The target is a helix-turn-helix type 11 domain-containing protein from Planctomycetota.

Target sequence: MADIFSVEKSQLRRLMTLCRHLQPKTGTPMSQLMAKGKASRRTIYRDFVSLKEFGIKVELCQGGYYIRQSTAKCKQMFVDSLRKSLDKLIASCM

Starting nanobody, numbered sequentially along the chain: QVQLVESGGGLVQVGGSLRLSCVVSGSDNPLSILGWYRQAPGKRREMVADIYLDGVAEYAGSVKGRFTISRDNAKKTSYLQMNNVKPEDTGVYYCRLDLRRAYWGQGTQVTVSS

Co-folded model of the target and the binder:
């Protein structure tokens, strides 16, 4: 479950960058994702786990990795997930 | 529940070969890193090999050229082919699944005898 306490600003920026470069259905090679995200292979894999918690499943084909959601949809899913987490936190404090 | 079940451990002669298997259940996220770690008596658990979904593998220096990690993504299984084993390879071998946290199997004993 992704929530406001589990996502840092720098990770969110990297997740958005990855979503933009995961658009081709032919796939994007890991080397390119590492270069664009300025992160190690292990970090990119952790980011894929984080994307899944926002509801964005990264898939692998012969050409590399891709997602089914558009960049705009990904942004909406990030906002929706974080808003829901914030609402839950506020309700628990009331 | 995530469960990892190792098999294939046992007794093997120096210079021989052994193949370990690890079946993962209870996870629907295929983008995990699968790995093998080992622990000899009196020593800390150490990395042996990791493999990513796309088949890229990383190895400890002490096993490069002798061990090969592979994965069958359809079966959610990783394999460790151990060739030309040495007495130093004796220990308990643990399967590892790296998601947001590490998940471990219960381990399988490998004993290299002369």

All structures and effects described here are predictions from a model, plausible but never measured.

## Variant 1

Note that Asp54Leu + Arg100Phe is expected to weaken the complex with the target. In the starting binder, our working design, Asp54 in CDR2 forms a salt bridge with target Arg41 and a hydrogen bond to target Tyr65. Arg100 in CDR3 pairs with target Glu53. Hydrophobic side chains can replace neither charge pair, which may be why the model cannot place this variant reliably.

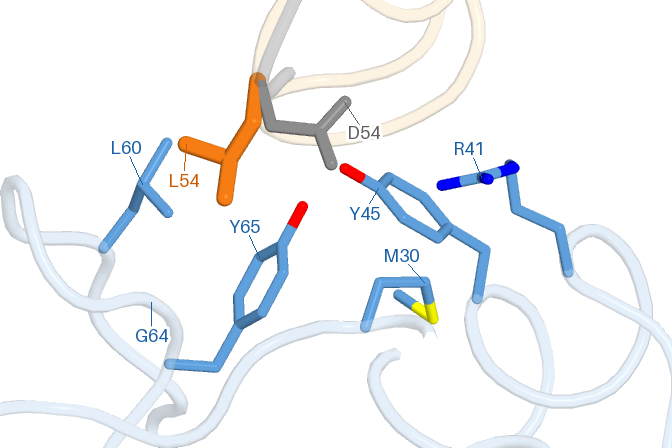
Asp54Leu laid onto the earlier pose near target Arg41, Tyr45 and Tyr65, with the old side chain gray, the new one orange and target residues blue. In every panel, a dashed line is a polar contact in that particular model; the text counts only contacts that most of the models share.

## Variant 2

Consider Leu53Arg + Asp54Thr. Relative to the working design, predicted affinity is lowered. Binder Leu53 in CDR2 lies against target Tyr45 and Leu60, and its backbone hydrogen-bonds to Tyr45. No dependable pose emerges for the variant. Plausibly, adding a positive charge while removing the neighboring negative one suits the area around target Arg41 poorly.

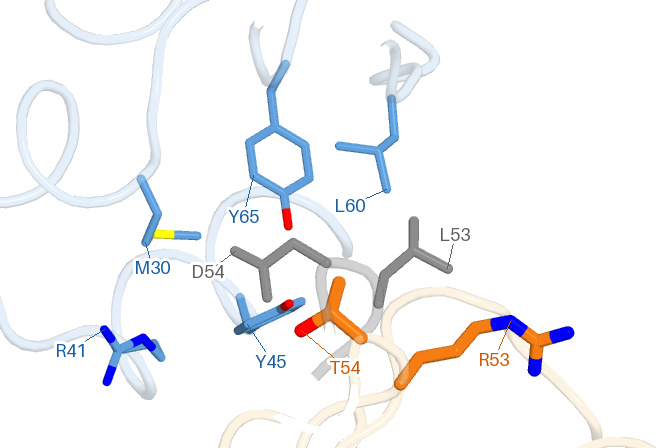
Leu53Arg + Asp54Thr with target Arg41, Tyr45, Leu60 and Tyr65.

## Variant 3

In the model, Leu31Tyr + Leu53Ile seems to bind about as strongly as the working design. Binder Leu31 in CDR1 sits on a hydrophobic patch of target Phe48, Val58 and Tyr65. Tyrosine gives up Tyr65 but reaches target Tyr45 and hydrogen-bonds to the Val58 backbone. Binder Ile53 still touches target Tyr45, without the backbone hydrogen bond or the Leu60 contact. Gains and losses may cancel, and neither swap is kept.

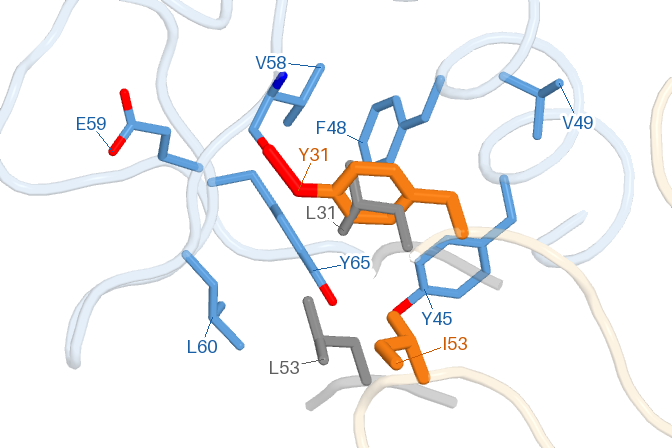
Leu31Tyr + Leu53Ile with target Tyr45, Phe48, Val58, Leu60 and Tyr65.

## Variant 4

Versus the working design, Leu31Lys + Tyr52Trp is predicted to be the weaker binder, and its placement is uncertain. Lysine brings a charge to the position facing the hydrophobic patch. Tryptophan adds bulk in CDR2, where binder Tyr52 rests on target Arg41 and Tyr45. Either could be responsible.

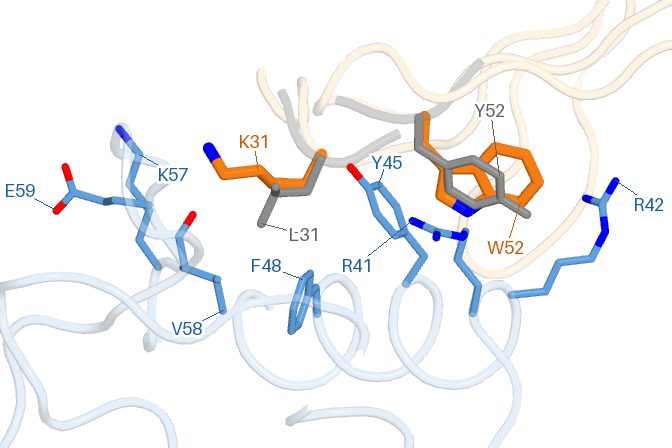
Leu31Lys + Tyr52Trp with target Arg41, Tyr45, Phe48 and Val58.

## Variant 5

The Ser32Thr + Asp98His variant keeps its computed affinity. In CDR1, Ser32 only grazes target Tyr45, whereas threonine packs against it. In CDR3, Asp98 has a salt bridge to target Arg42, which histidine trades for contact with target Arg46. That bridge appears replaceable, although contacts around target Tyr45 also shift from binder Ile33 and Leu53 toward Asp54. The working design stays as it is.

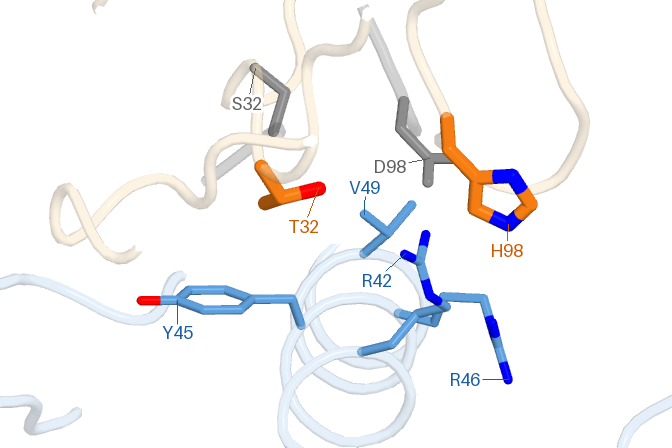
Ser32Thr + Asp98His with target Arg42, Tyr45 and Arg46.

## Variant 6

If the binder takes on Leu31Phe + Asp98Tyr, its engagement with the target is predicted to be preserved. Binder Phe31 covers target Phe48, Val58 and Tyr65 and adds Tyr45. Binder Tyr98 loses the bridge to target Arg42 and finds no lasting partner. A fuller hydrophobic contact may offset the missing charge pair. Neither swap is adopted.

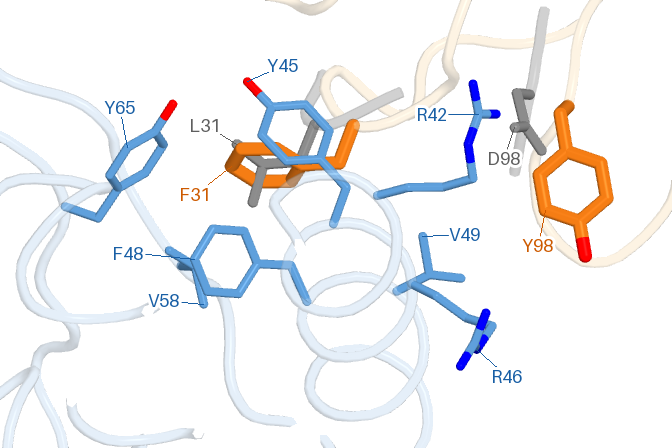
Leu31Phe + Asp98Tyr with target Arg42, Tyr45, Phe48, Val58 and Tyr65.

## Variant 7

Note that Leu31Trp + Leu53Tyr is expected to strengthen the complex. Binder Trp31 spans target Tyr45, Phe48, Val58 and Tyr65, adding Tyr45 to the leucine's partners. Binder Tyr53 retains the backbone hydrogen bond to target Tyr45 and the packing on Tyr45 and Leu60, while binder Leu99 gains target Val49. The broad rings probably bury more hydrophobic surface, though we cannot divide the credit between them. This becomes the working design.

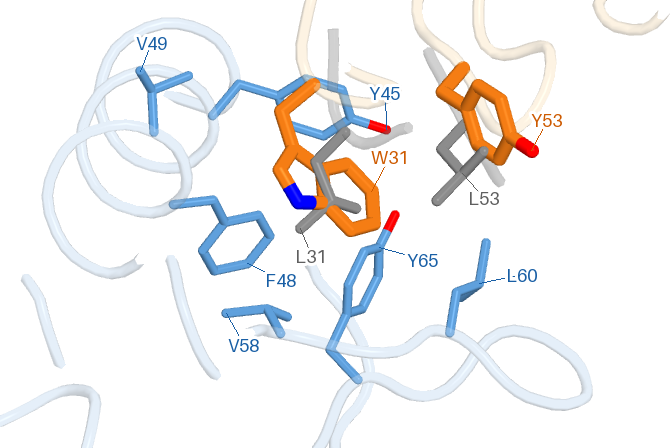
Leu31Trp + Leu53Tyr with target Tyr45, Phe48, Val58, Leu60 and Tyr65.

## Variant 8

Consider Ser32Ala + Asp50Ser. Relative to the working design, modelled affinity is raised. Binder Ala32 has no consistent target contact. In CDR2, Ser50 replaces the aspartate's salt bridge to target Arg42 with a hydrogen bond, and binder Arg96 no longer sits close to that same arginine. Relief of this repulsion between like charges may outweigh the lost bridge. Both swaps are carried forward.

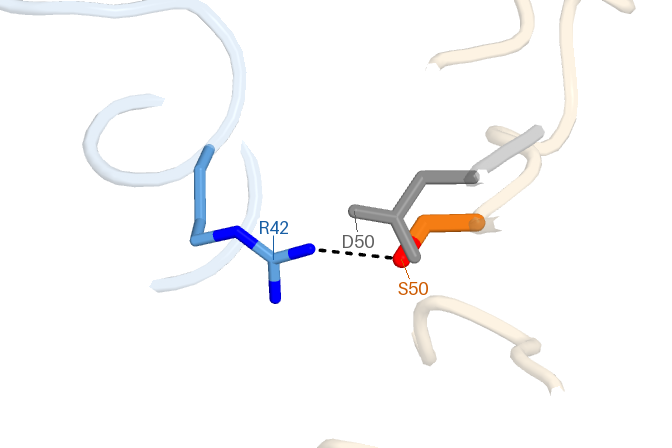
Asp50Ser with target Arg42.

## Variant 9

The Trp31Leu + Arg100His variant seems, by prediction, to bind far less strongly than the working design. Binder Leu31 still meets target Tyr45, Phe48 and Val58 but falls short of Tyr65. Binder His100, shorter than arginine and mostly neutral, loses the salt bridge and only brushes target Glu53 and Val49. New hydrogen bonds from binder Asp28 and Asp54 apparently cannot make up for weakening both sites.

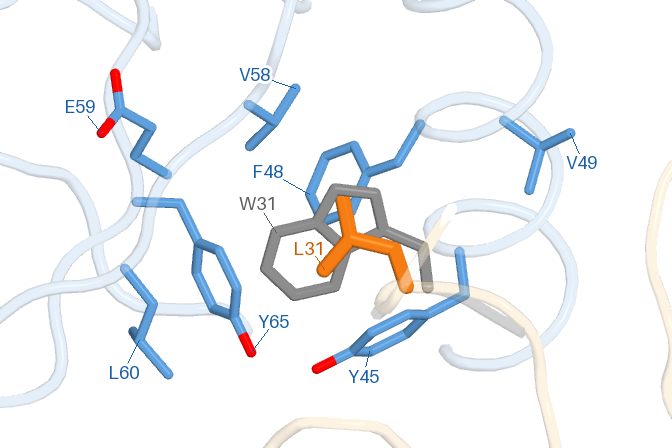
Trp31Leu with target Tyr45, Phe48, Val58 and Tyr65.

## Variant 10

Versus the working design, Tyr52Val + Leu99Gln is predicted to be an equally good binder. Binder Val52 reaches the same target residues as the tyrosine, Arg41, Arg42 and Tyr45, so a ring seems unnecessary here. In CDR3, Gln99 largely lets go of target Val49, but binder Asn29 picks that residue up, perhaps compensating. The swaps are not retained.

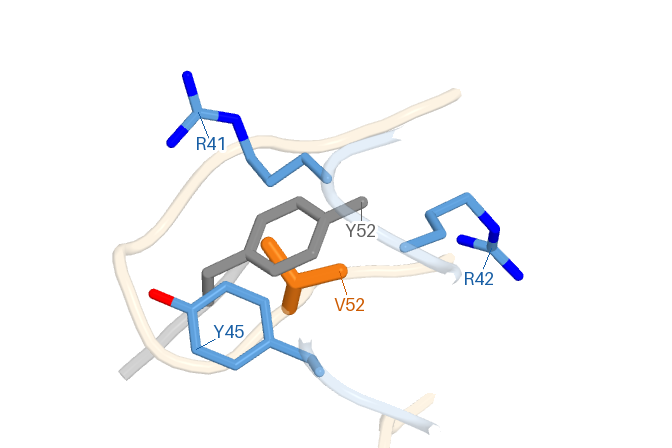
Tyr52Val with target Arg41, Arg42 and Tyr45.

## Variant 11

The Tyr52Lys + Arg100Phe variant loses much of its predicted affinity and has no trustworthy pose. Lysine puts a positive charge at a binder position facing target Arg41 and Arg42, while phenylalanine cannot form the bridge to target Glu53. The pair probably adds a repulsion and removes an attraction.

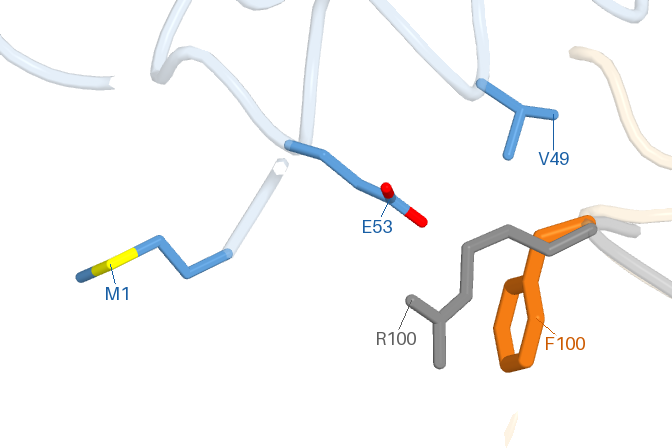
Arg100Phe laid onto the earlier pose near target Val49 and Glu53.

## Variant 12

If the binder takes on Tyr52Asn + Leu99His, its engagement is expected to be severely impaired. The model settles on no clear pose. Both swaps put polar groups where the binder had packing contacts, with target Arg41, Arg42 and Tyr45 for Tyr52 and target Val49 for Leu99. Since polar glutamine was tolerated at 99 alongside Val52, lost hydrophobic character at 52 is a reasonable suspect, though histidine may contribute.

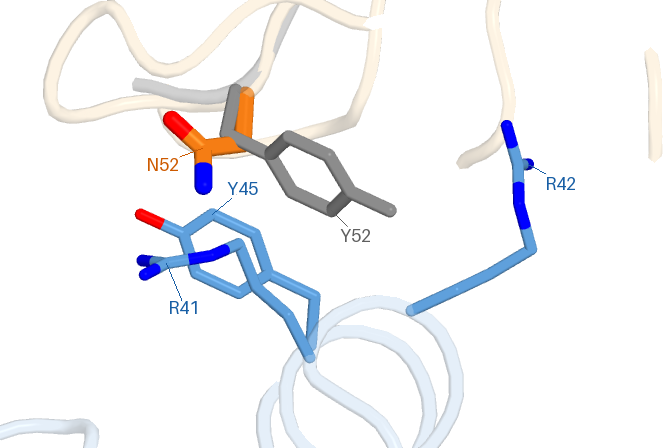
Tyr52Asn laid onto the earlier pose near target Arg41, Arg42 and Tyr45.

## Variant 13

Note that Asp28Arg + Val56Pro is expected to strengthen the complex. Binder Asp28 in CDR1 initially paired with target Lys52 but has no stable contact in the working design. Arg28 hydrogen-bonds to that lysine through the backbone, so its charge offers no obvious explanation. Binder Pro56 rests on target Arg41, as valine did, and may stiffen CDR2.

Nearby, binder Asp54 exchanges its hydrogen bond to target Tyr65 for an added bond and packing with Tyr45. Binder Leu99 also gains target Tyr45, while Ile33 leaves it and Tyr53 leaves target Leu60. Both swaps enter the working design.

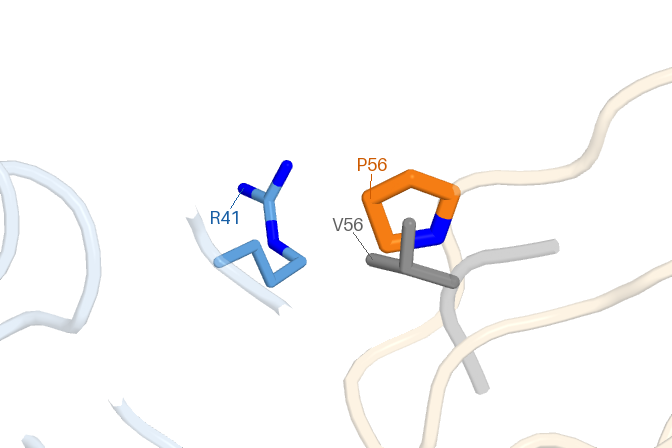
Val56Pro with target Arg41.

## Variant 14

Consider Ile33Val + Asp54Ser. Relative to the working design, computed affinity is sharply lowered, and the binder cannot be positioned with confidence. Valine shortens the CDR1 side chain lying on target Arg42. Serine removes the binder carboxylate that bridges to target Arg41 and hydrogen-bonds to Tyr45. The latter looks the greater loss, but the swaps are not tested apart.

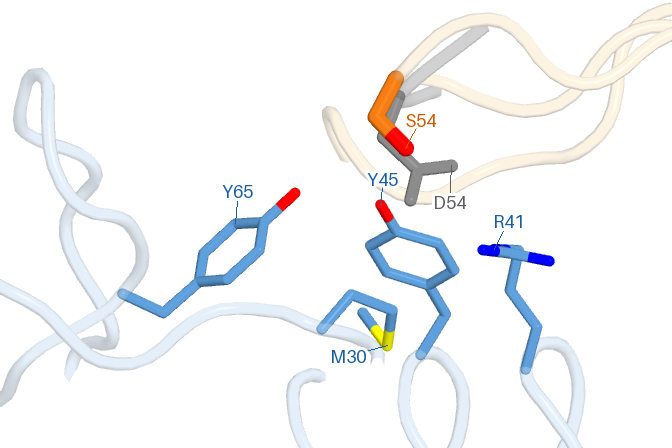
Asp54Ser laid onto the earlier pose near target Arg41, Tyr45 and Tyr65.

## Variant 15

It seems from the model that Tyr53Leu + Ala102Pro binds far less strongly than the working design, with no convincing pose. Leucine removes the binder ring that lies on target Tyr45, yet it served at this position in the starting design. Binder Ala102 makes no regular target contact, so proline might act indirectly by distorting CDR3. Contacts alone do not explain so large a drop.

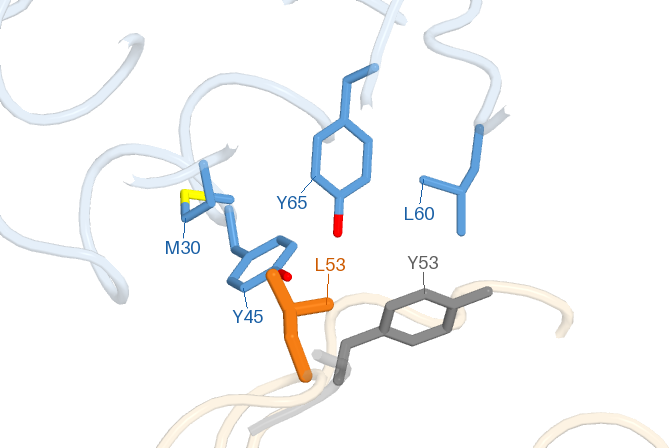
Tyr53Leu laid onto the earlier pose near target Tyr45, Leu60 and Tyr65.

## Variant 16

Versus the working design, Ile33Leu + Pro56Thr is predicted to be the weaker binder. Leucine, branched differently from isoleucine, scarcely reaches target Arg42, and binder Arg96 again approaches that like charge. Binder Thr56 still touches target Arg41. However, binder Asp54 loses a hydrogen bond to target Tyr45, and Leu99 comes off target Tyr45 and Arg46. These modest swaps appear to loosen the fit beyond their own positions.

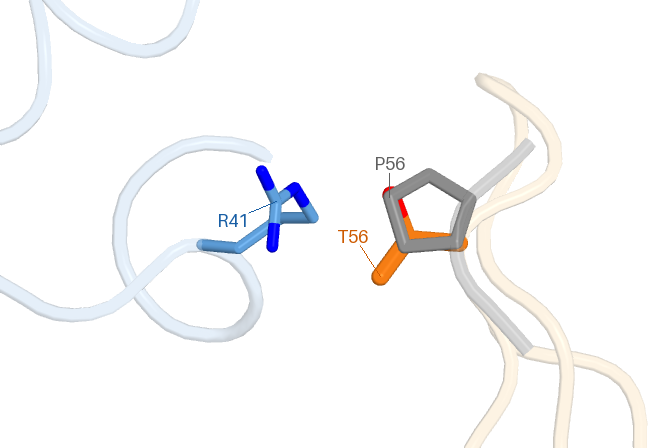
Pro56Thr with target Arg41.

## Variant 17

The Asp54Arg + Pro56Tyr variant loses heavily in modelled affinity and yields no credible pose. Reversing the charge at binder position 54 would turn attraction to target Arg41 into repulsion. Tyrosine also puts a large ring where the compact proline met that same arginine, and may crowd it.

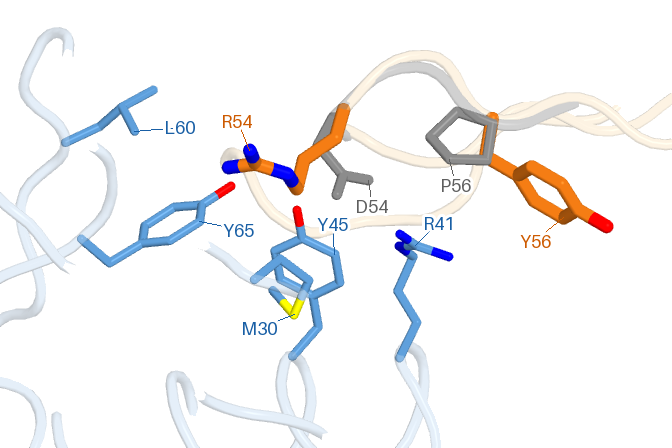
Asp54Arg + Pro56Tyr laid onto the earlier pose near target Arg41, Tyr45 and Tyr65.

## Variant 18

If the binder takes on Asn29Asp + Tyr53His, its predicted engagement is impaired. In CDR1, Asn29 packs against target Val49, but the charged aspartate hardly touches this nonpolar side chain. Binder His53 remains on target Tyr45 with a smaller, more polar ring. Poorer packing at either site could account for the decline.

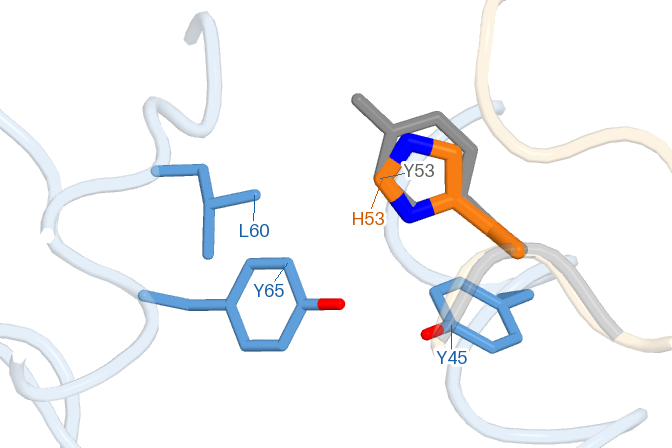
Tyr53His with target Tyr45, Leu60 and Tyr65.

## Variant 19

Note that Arg28Ala + Trp31Asp is expected to weaken the complex greatly, and the model finds no reliable arrangement. Alanine could in principle keep the backbone bond from binder position 28 to target Lys52. Aspartate, however, replaces the broad ring covering target Tyr45, Phe48, Val58 and Tyr65 with a small charged group that is costly to bury, making it the likelier cause.

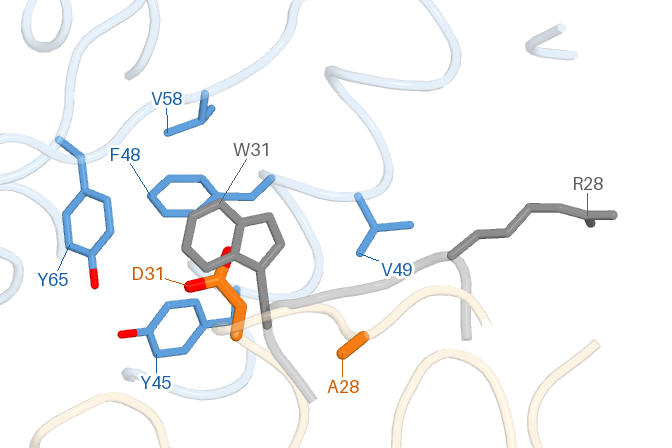
Arg28Ala + Trp31Asp laid onto the earlier pose near target Tyr45, Phe48, Val58 and Tyr65.

## What the target wants

The best design is variant 13, carrying Asp28Arg + Leu31Trp + Ser32Ala + Asp50Ser + Leu53Tyr + Val56Pro. It is predicted to bind far better than the start, with a moderately confident interface.

Final sequence: QVQLVESGGGLVQVGGSLRLSCVVSGSRNPWAILGWYRQAPGKRREMVASIYYDGPAEYAGSVKGRFTISRDNAKKTSYLQMNNVKPEDTGVYYCRLDLRRAYWGQGTQVTVSS

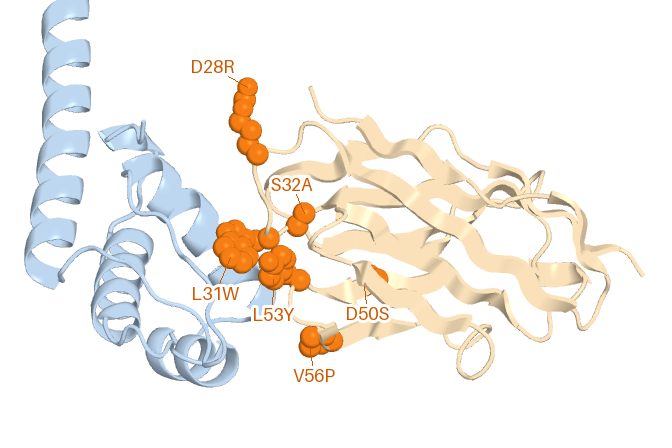
The final complex, with the target pale blue, the binder pale orange and side chains that differ from the start as orange spheres.

Because every swap came paired with another, preferences at single positions are inferences. The predictions favor hydrophobic packing centered on target Tyr45. Binder position 31 does best with tryptophan, which also covers target Phe48, Val58 and Tyr65. Tyrosine suits binder position 53, and position 52 accepts tyrosine or valine against target Arg41, Arg42 and Tyr45. Binder Ile33 and Pro56 supply compact packing on the two arginines.

They also favor two charge pairs, binder Asp54 with target Arg41 and binder Arg100 with target Glu53. Every variant that replaces either binder residue fares worse. Salt bridges to target Arg42 look more negotiable: serine serves at binder position 50, and Asp98 can be exchanged when packing improves elsewhere.

The predictions argue against charge at binder position 31, small polar side chains at 52, and positive charge at 52 to 54 or otherwise close to target Arg41 and Arg42.